The target is a Rieske (2Fe-2S) domain protein from Candidatus Curtissbacteria.

Target sequence: MMAKVNLAKKSVEKGKVRAVKVGDEEVAVYHTESDEWFATSDICTHEHCNLSYEGGKLSGHEIECDCHGSKFDIRTGAVTLPPAVEPLKTFKVSAEGEDIVVED

Starting minibinder sequence: SPYARGFELMLKYVPMVLRENGLPVENAEEALREMIEEHERGELSHEAFTREGIVEYYRRRFL

Predicted complex (target, then binder):
Amino acid sequence: MMAKVNLAKKSVEKGKVRAVKVGDEEVAVYHTESDEWFATSDICTHEHCNLSYEGGKLSGHEIECDCHGSKFDIRTGAVTLPPAVEPLKTFKVSAEGEDIVVED
Amino acid sequence: SPYARGFELMLKYVPMVLRENGLPVENAEEALREMIEEHERGELSHEAFTREGIVEYYRRRFL
């Protein structure tokens, strides 16, 4: 069974990050300043803080965890700056009209 | 331990943290290995692997 969620594009401002649930997973949905869309787990792999906290610390394709400053590439989930050392799970994102579909 | 699995990434990070704080880097690998061992024994928390934690550990152990 494939879990997915739809959200309005307008519900996530450019440069911001919004948390949604996809099945049982907490997922961060990223809307870049260049109008791109990505999704990863919202749970930082260091100490499980939420990456979407207060709209997220997003810069280009890099998300910074507010707790201890780990950074990840939102396109691949790869760690770009410790103390996190394990990657984030990524999710499929597609545009459908005025909506974004995020699916596992 | 996740830090043992991510050793290569941490080995680049620890000297960077030490340099940012004006500390000598010659014991960076030794410090990291000791920290990982202590973490595996339950004697050191994930908090120790932050910038602040690394500096505190290094000062206590090597300075």

Every structure and outcome described here is a computed prediction, and none has been measured in the laboratory.

The first mutant, Y13→R/M16→S, ranks worse than the starting design. In the binder's first helix, Y13 rests against target L81 and P82 and hydrogen bonds to the P82 backbone, while M16 only grazes L81. The mutant cannot be placed reliably on the target. Trading an aromatic ring for a charged chain plausibly suits this nonpolar patch poorly, although the two mutations cannot be judged separately.

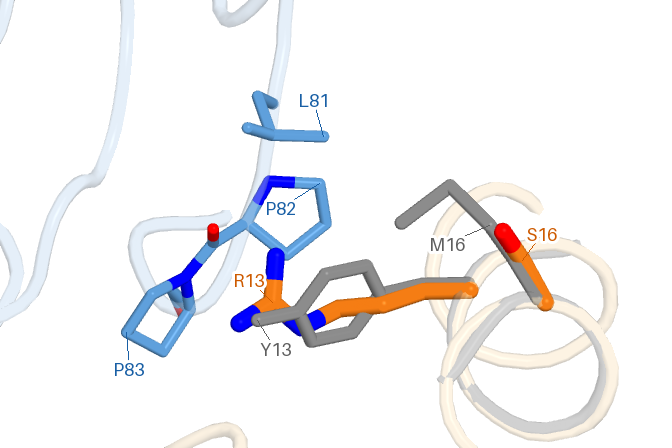
Y13→R/M16→S overlaid on the earlier pose near target L81, P82 and P83, with old side chains in gray, new ones in orange and target residues in blue. Throughout, dashed lines are the polar contacts of just the one model drawn; the text follows the consensus of the predictions, so the two can differ.

R5→L/E47→L is predicted to impair binding. Both positions lie in binder loops, where R5 forms a salt bridge with target E86 and E47 hydrogen bonds to target H68. A leucine side chain can make neither interaction, and the mutant's position on the target becomes uncertain. Either loss could be responsible.

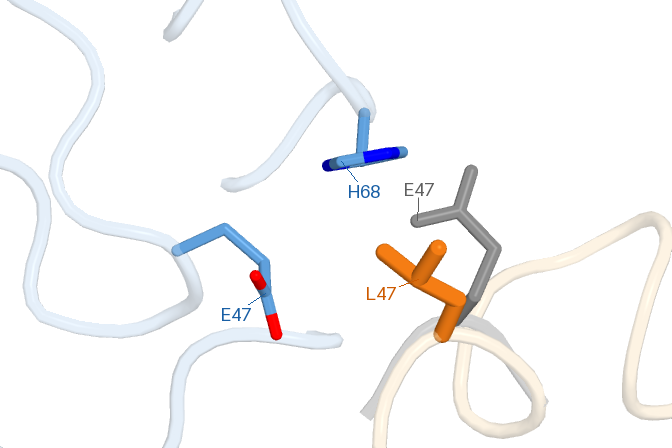
Binder E47→L superimposed on the earlier pose, beside target E47 and H68.

With Y13→I/H46→K, the modelled interface deteriorates. Binder H46 normally uses its backbone to hydrogen bond with target H46 and also lies against target E47. No dependable binding mode emerges for the mutant. Isoleucine keeps position 13 nonpolar but lacks tyrosine's flat ring and hydroxyl, so the fault could lie there, with the lysine, or with both.

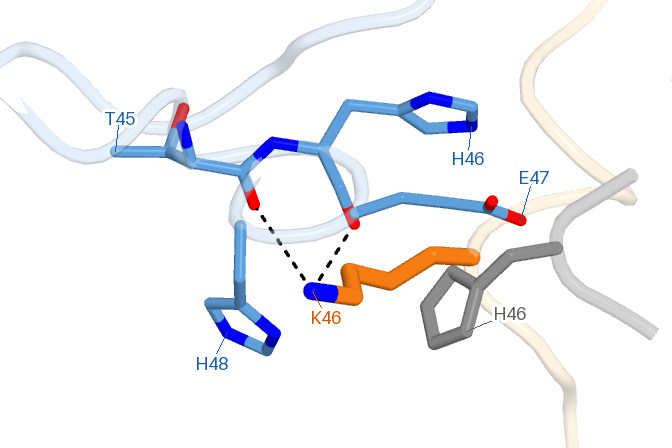
Binder H46→K beside target T45, H46, E47 and H48.

H46→N/E47→K ranks better and becomes the running best. Binder N46 keeps the backbone hydrogen bond to target H46 and adds hydrogen bonds to that residue's backbone and to target E47, a natural role for a compact amide. Binder K47 gives up the bond to target H68 and settles against target E47, replacing a negative charge near that glutamate with a positive one. Elsewhere, binder Y3 gains a hydrogen bond to the backbone of target P83. The credit belongs to the pair, since neither mutation is tested alone.

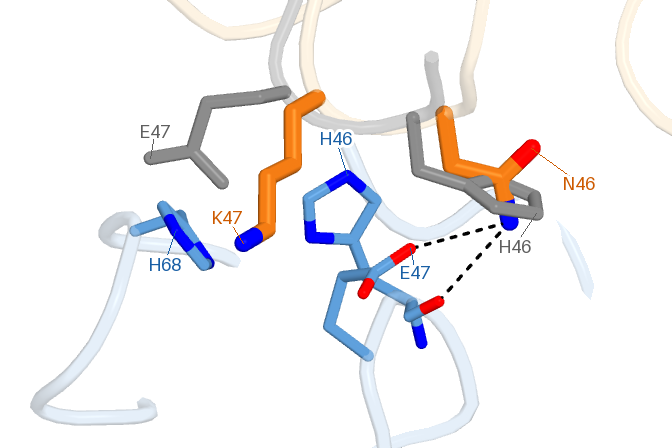
Binder H46→N/E47→K with target H46, E47 and H68.

P15→E, made on this new background, is predicted to be strongly deleterious. P15 sits in the binder's first helix and has no persistent contact with the target, yet the mutant has no well-defined docking position. The contacts do not explain this. Proline may shape the helix in a way that the interface needs.

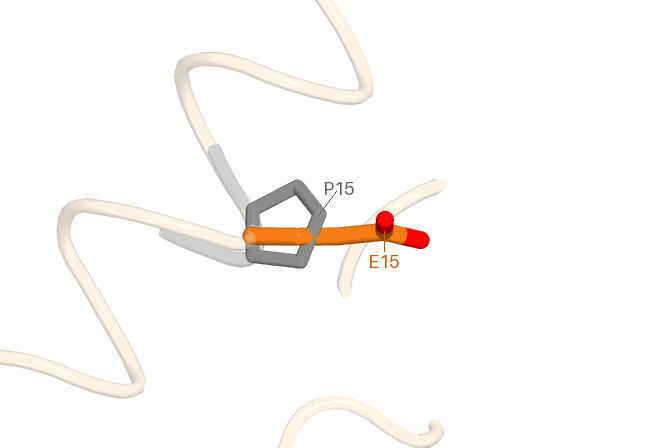
Binder P15→E overlaid on the earlier pose, with no target residue near enough to be shown.

G6→H is predicted to improve binding and is carried forward. Glycine, in the binder's N-terminal loop, makes only glancing contact with target V85. Histidine leans against V85 and hydrogen bonds both to its backbone and to target E86. A ring bearing polar nitrogens appears well matched to a spot where a nonpolar side chain adjoins a carboxylate.

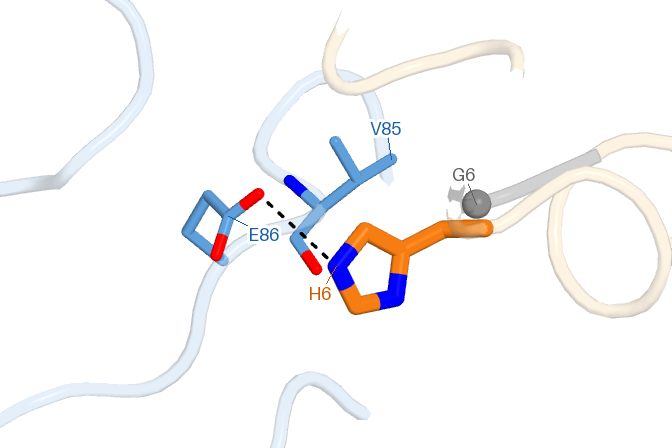
Binder G6→H next to target V85 and E86.

F49→D ranks far worse than the running best. Binder F49, a loop residue, just brushes target P83, but with aspartate in its place the complex is no longer modelled with confidence. So light a contact hardly accounts for the loss. The phenyl ring may support the binder's own structure, or a carboxylate may be unwelcome beside the nonpolar proline.

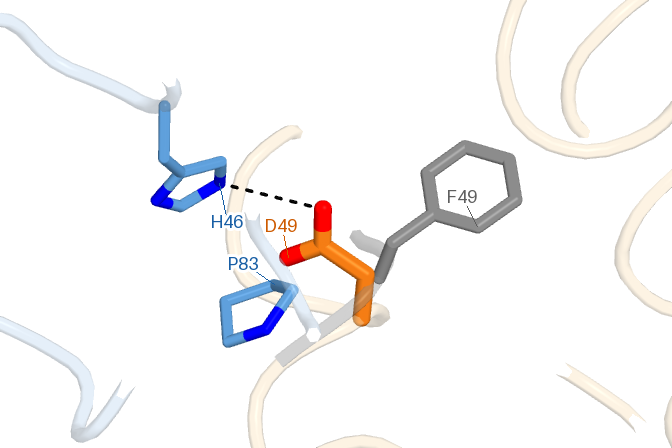
Binder F49→D near target H46 and P83.

The modelled interface also deteriorates sharply with Y3→P. Tyrosine in this binder loop lies against target V85 and hydrogen bonds to the backbone of target P83. Proline has no hydrogen bond donor, reaches much less far and restricts the backbone. Any of these could explain why the mutant finds no reliable placement.

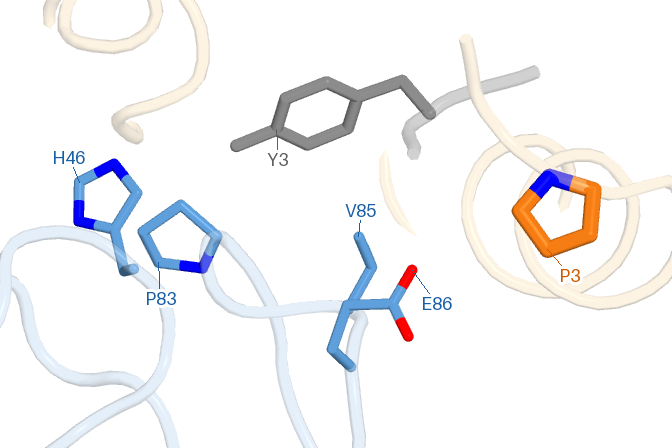
Binder Y3→P superimposed on the earlier pose, with target H46, P83, V85 and E86.

N46→K/F49→L is predicted to impair binding severely. Binder K46 touches target H46 and retains the hydrogen bond made through its own backbone, but loses asparagine's additional bond to the target backbone. Binder L49 skims target P83 much as phenylalanine does. Farther away, binder H6 loses its hydrogen bond to target E86. Both mutants with lysine at position 46 have now fared poorly, though each carries a second mutation.

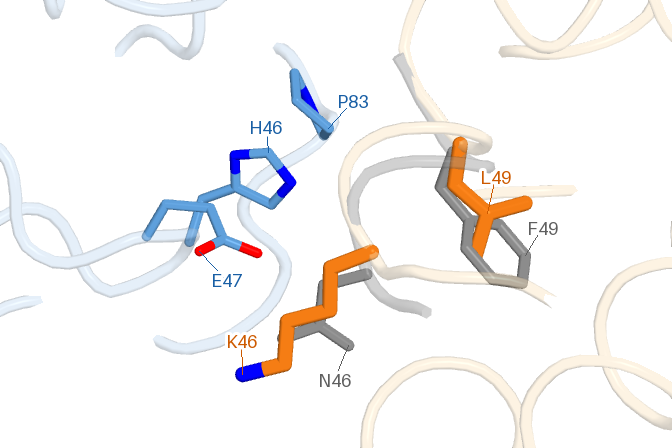
Binder N46→K/F49→L with target H46, E47 and P83.

H6→N/K47→D ranks worse. Binder N6 preserves the contact with target V85 and the hydrogen bond to its backbone, but not the bond to target E86. Binder D47 picks up a hydrogen bond to target H68 while bringing its negative charge close to target E47. Repulsion between these carboxylates is a plausible cost, and the lost bond to E86 is another.

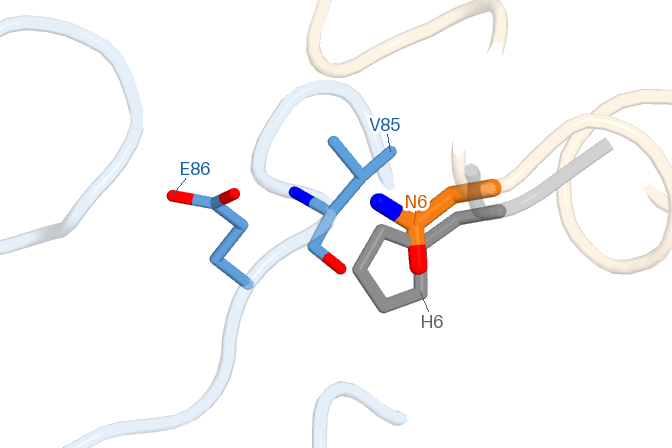
Binder H6→N beside target V85 and E86.

For M10→E, the predicted effect is strongly deleterious. Methionine extends from the binder's first helix to nestle against target P82 and V85, and the glutamate mutant cannot be docked with any certainty. The two side chains are comparable in length, so chemistry is the likelier cause. A carboxylate pressed against proline and valine would shed water without gaining a polar partner.

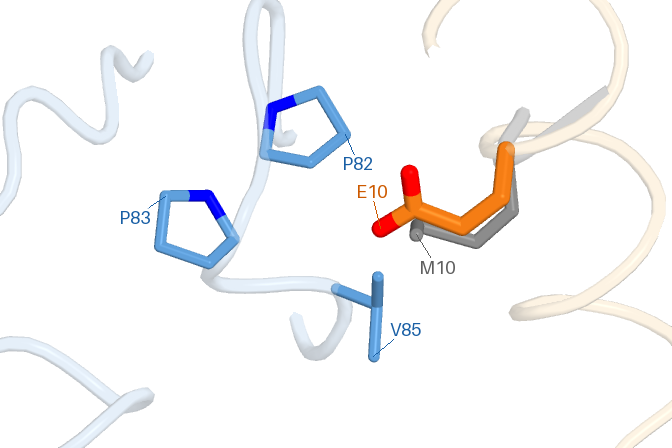
Binder M10→E overlaid on the earlier pose, facing target P82, P83 and V85.

Y3→R/R51→L ranks far below the running best, and its binding mode is unresolved. It removes the binder tyrosine that engages target V85 and the P83 backbone, along with an arginine in the binder's third helix that only grazes target L81. Arginine can donate hydrogen bonds but lacks tyrosine's aromatic ring. The result agrees with that of Y3→P, although L51 may also contribute.

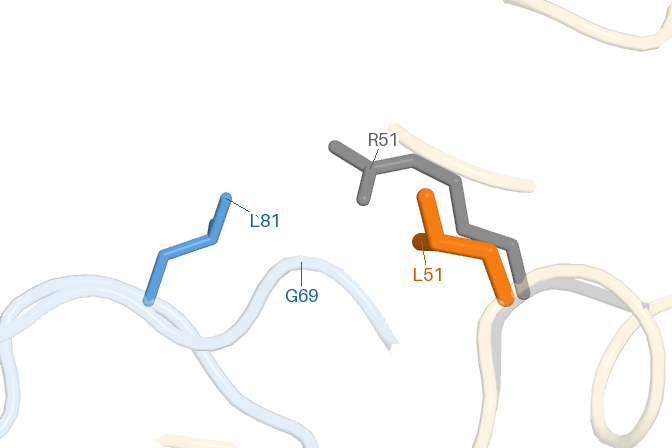
Binder R51→L superimposed on the earlier pose, near target G69 and L81.

H6→N/Y13→F is predicted to be neutral, and the running best is retained. Binder N6 again keeps its interactions with target V85 and loses the bond to E86. Binder F13 covers target L81 and P82 just as tyrosine does, and at this stage the tyrosine no longer shows its original hydrogen bond to P82. The hydroxyl therefore seems dispensable. Unless the two mutations offset each other, asparagine is also acceptable at position 6, which points to D47 as the main liability in H6→N/K47→D.

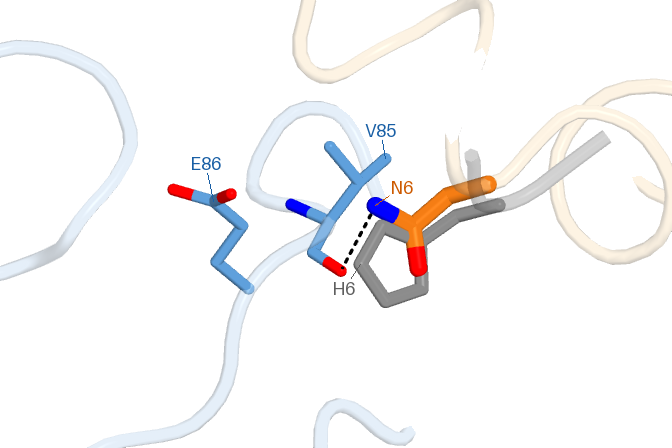
Binder H6→N with target V85 and E86.

With H6→I/Y13→E, the modelled interface deteriorates greatly, leaving no trustworthy arrangement of the two proteins. The side chain of binder I6 cannot reproduce histidine's hydrogen bonds to the target V85 backbone and E86. Binder E13 offers a charge where a ring covered target L81 and P82. Both are plausible mismatches, and their shares of the damage are unknown.

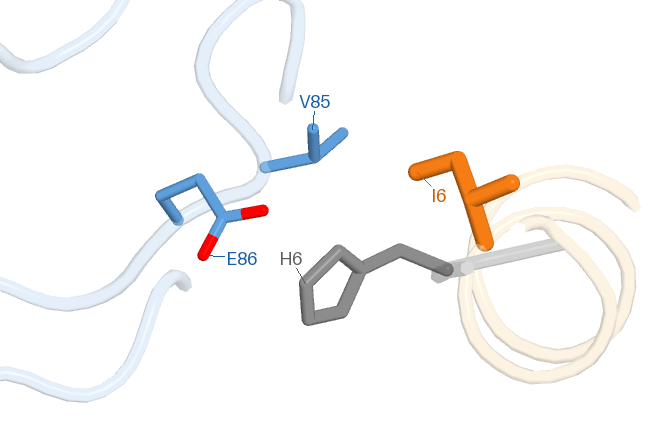
Binder H6→I overlaid on the earlier pose, beside target V85 and E86.

Y3→L ranks far worse. Leucine could in principle supply nonpolar contact with target V85, but its side chain cannot hydrogen bond to the P83 backbone, and the mutant's placement is unreliable. With proline, arginine and leucine all appearing in poor mutants, binder position 3 seems to need tyrosine's particular shape, perhaps together with its hydroxyl.

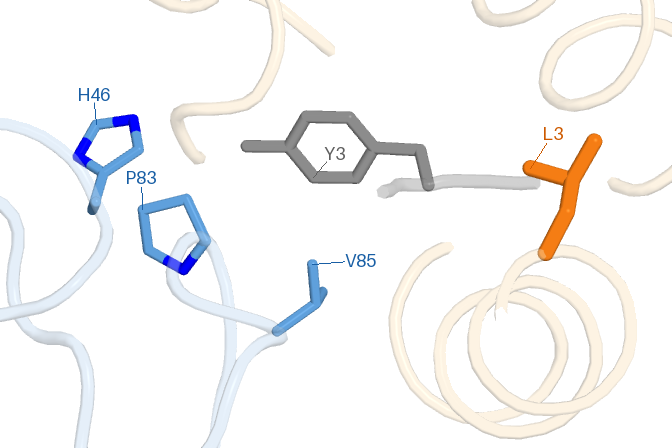
Binder Y3→L superimposed on the earlier pose, with target H46, P83 and V85.

H6→R is predicted to weaken binding greatly. A positive charge might seem attractive near target E86, yet the mutant adopts no convincing position on the target. Binder R5 already pairs with that glutamate. A neighboring arginine may add little, and may be too long to fit against target V85 and its backbone as histidine does.

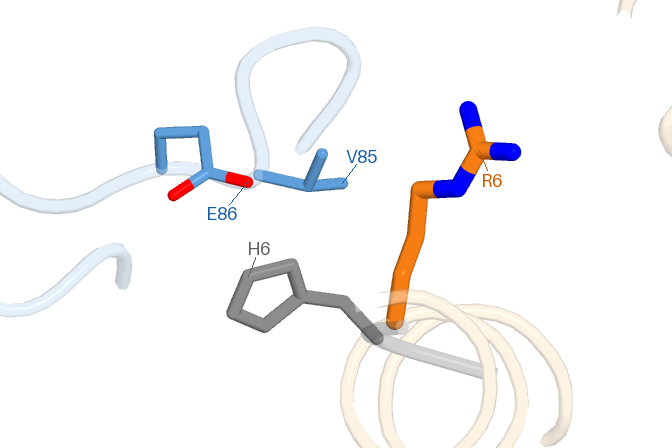
Binder H6→R overlaid on the earlier pose, near target V85 and E86.

H6→T is likewise predicted to be strongly deleterious. Here the binder shifts on the target: T6 hydrogen bonds to the backbone of target G69 instead of engaging V85 and E86, and binder L9 loses contact with target V79. A small polar side chain is evidently not sufficient. Since even glycine supports the original pose, threonine may actively disturb the loop, perhaps through the branching next to the backbone that it shares with isoleucine.

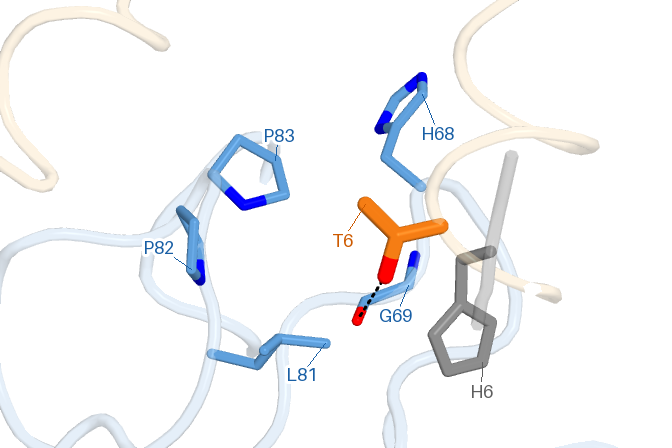
Binder H6→T, with the old binder laid onto the new pose, near target H68, G69, L81, P82 and P83.

L9→F/R51→A ranks far worse. In the binder's first helix, F9 meets the same target residues as leucine, namely V79, P82 and V85. Binder A51 loses arginine's faint contact with target L81. These small changes in contact do not explain the large drop. The ring may fit the patch less well, or R51 may help stabilize the binder, but the mutant does not distinguish these possibilities.

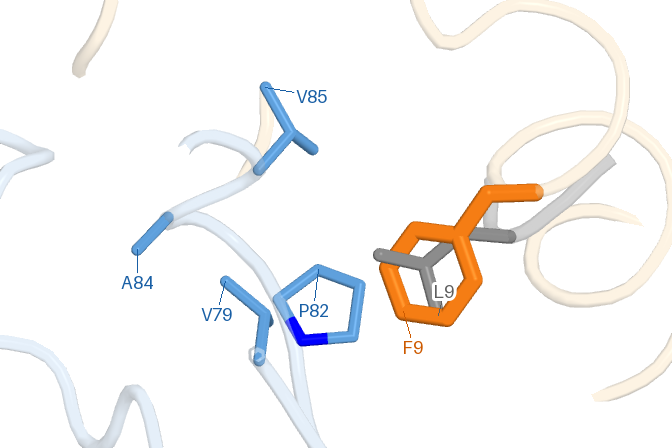
Binder L9→F against target V79, P82, A84 and V85.

K47→L/R61→E is predicted to improve binding and becomes the running best. Binder L47 maintains contact with target E47 and also rests against target H68, suggesting that nonpolar bulk can serve here without a complementary charge. Position 61, in the binder's third helix, has no lasting target contact as either arginine or glutamate. Leucine is the more visible explanation, but an indirect benefit from E61 cannot be excluded. The result also suggests that the earlier R5→L/E47→L mutant suffered from losing its salt bridge, although the background has since changed.

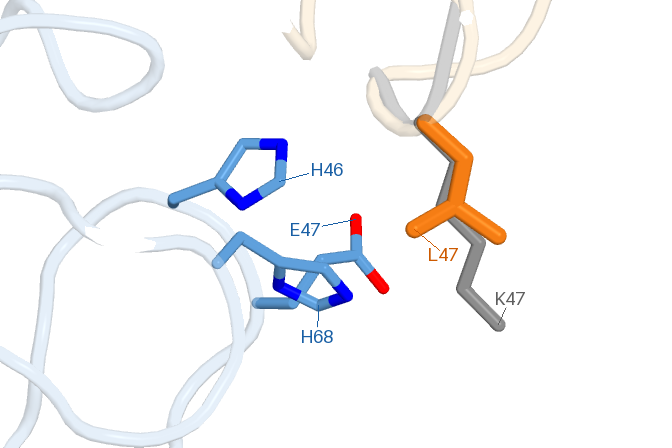
Binder K47→L beside target H46, E47 and H68.

This mutant is the best design overall. It differs from the starting binder by G6→H/H46→N/E47→L/R61→E, ranks far better, and has a confidently predicted interface.

Final sequence: SPYARHFELMLKYVPMVLRENGLPVENAEEALREMIEEHERGELSNLAFTREGIVEYYRREFL

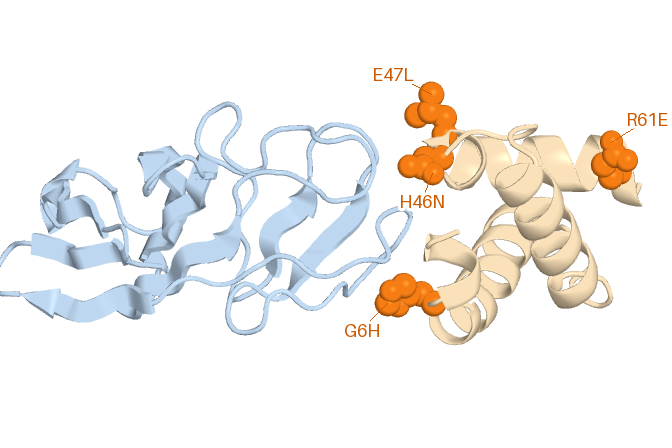
The whole final complex, with the target in pale blue, the binder in pale orange and the side chains that differ from the start as orange spheres.

The predictions favor a binder that covers the nonpolar loop surface formed by target V79, L81, P82 and V85 and secures its edges with polar contacts. Binder L9, M10 and an aromatic residue at position 13, tyrosine or apparently phenylalanine, supply the cover. In the binder's N-terminal loop, P2 lies against target V85 and E86, Y3 contacts V85 and bonds to the P83 backbone, and R5 forms the salt bridge with E86. Position 6 favors a compact, planar side chain that can hydrogen bond to the V85 backbone: histidine, which also reaches E86, or probably asparagine.

At target H46, E47 and H68, the predictions favor a hydrogen-bonding asparagine at binder position 46 and leucine or lysine at 47, with binder T50 resting against H68.

They disfavor charged residues on the nonpolar patch, replacement of binder Y3, and arginine or threonine at position 6. Evidence from double mutants also argues, less firmly, against isoleucine at 6, lysine at 46 and an acidic residue at 47, close to the target's own glutamate. Binder P15 and F49, and possibly R51, are best retained even though they make little or no contact with the target.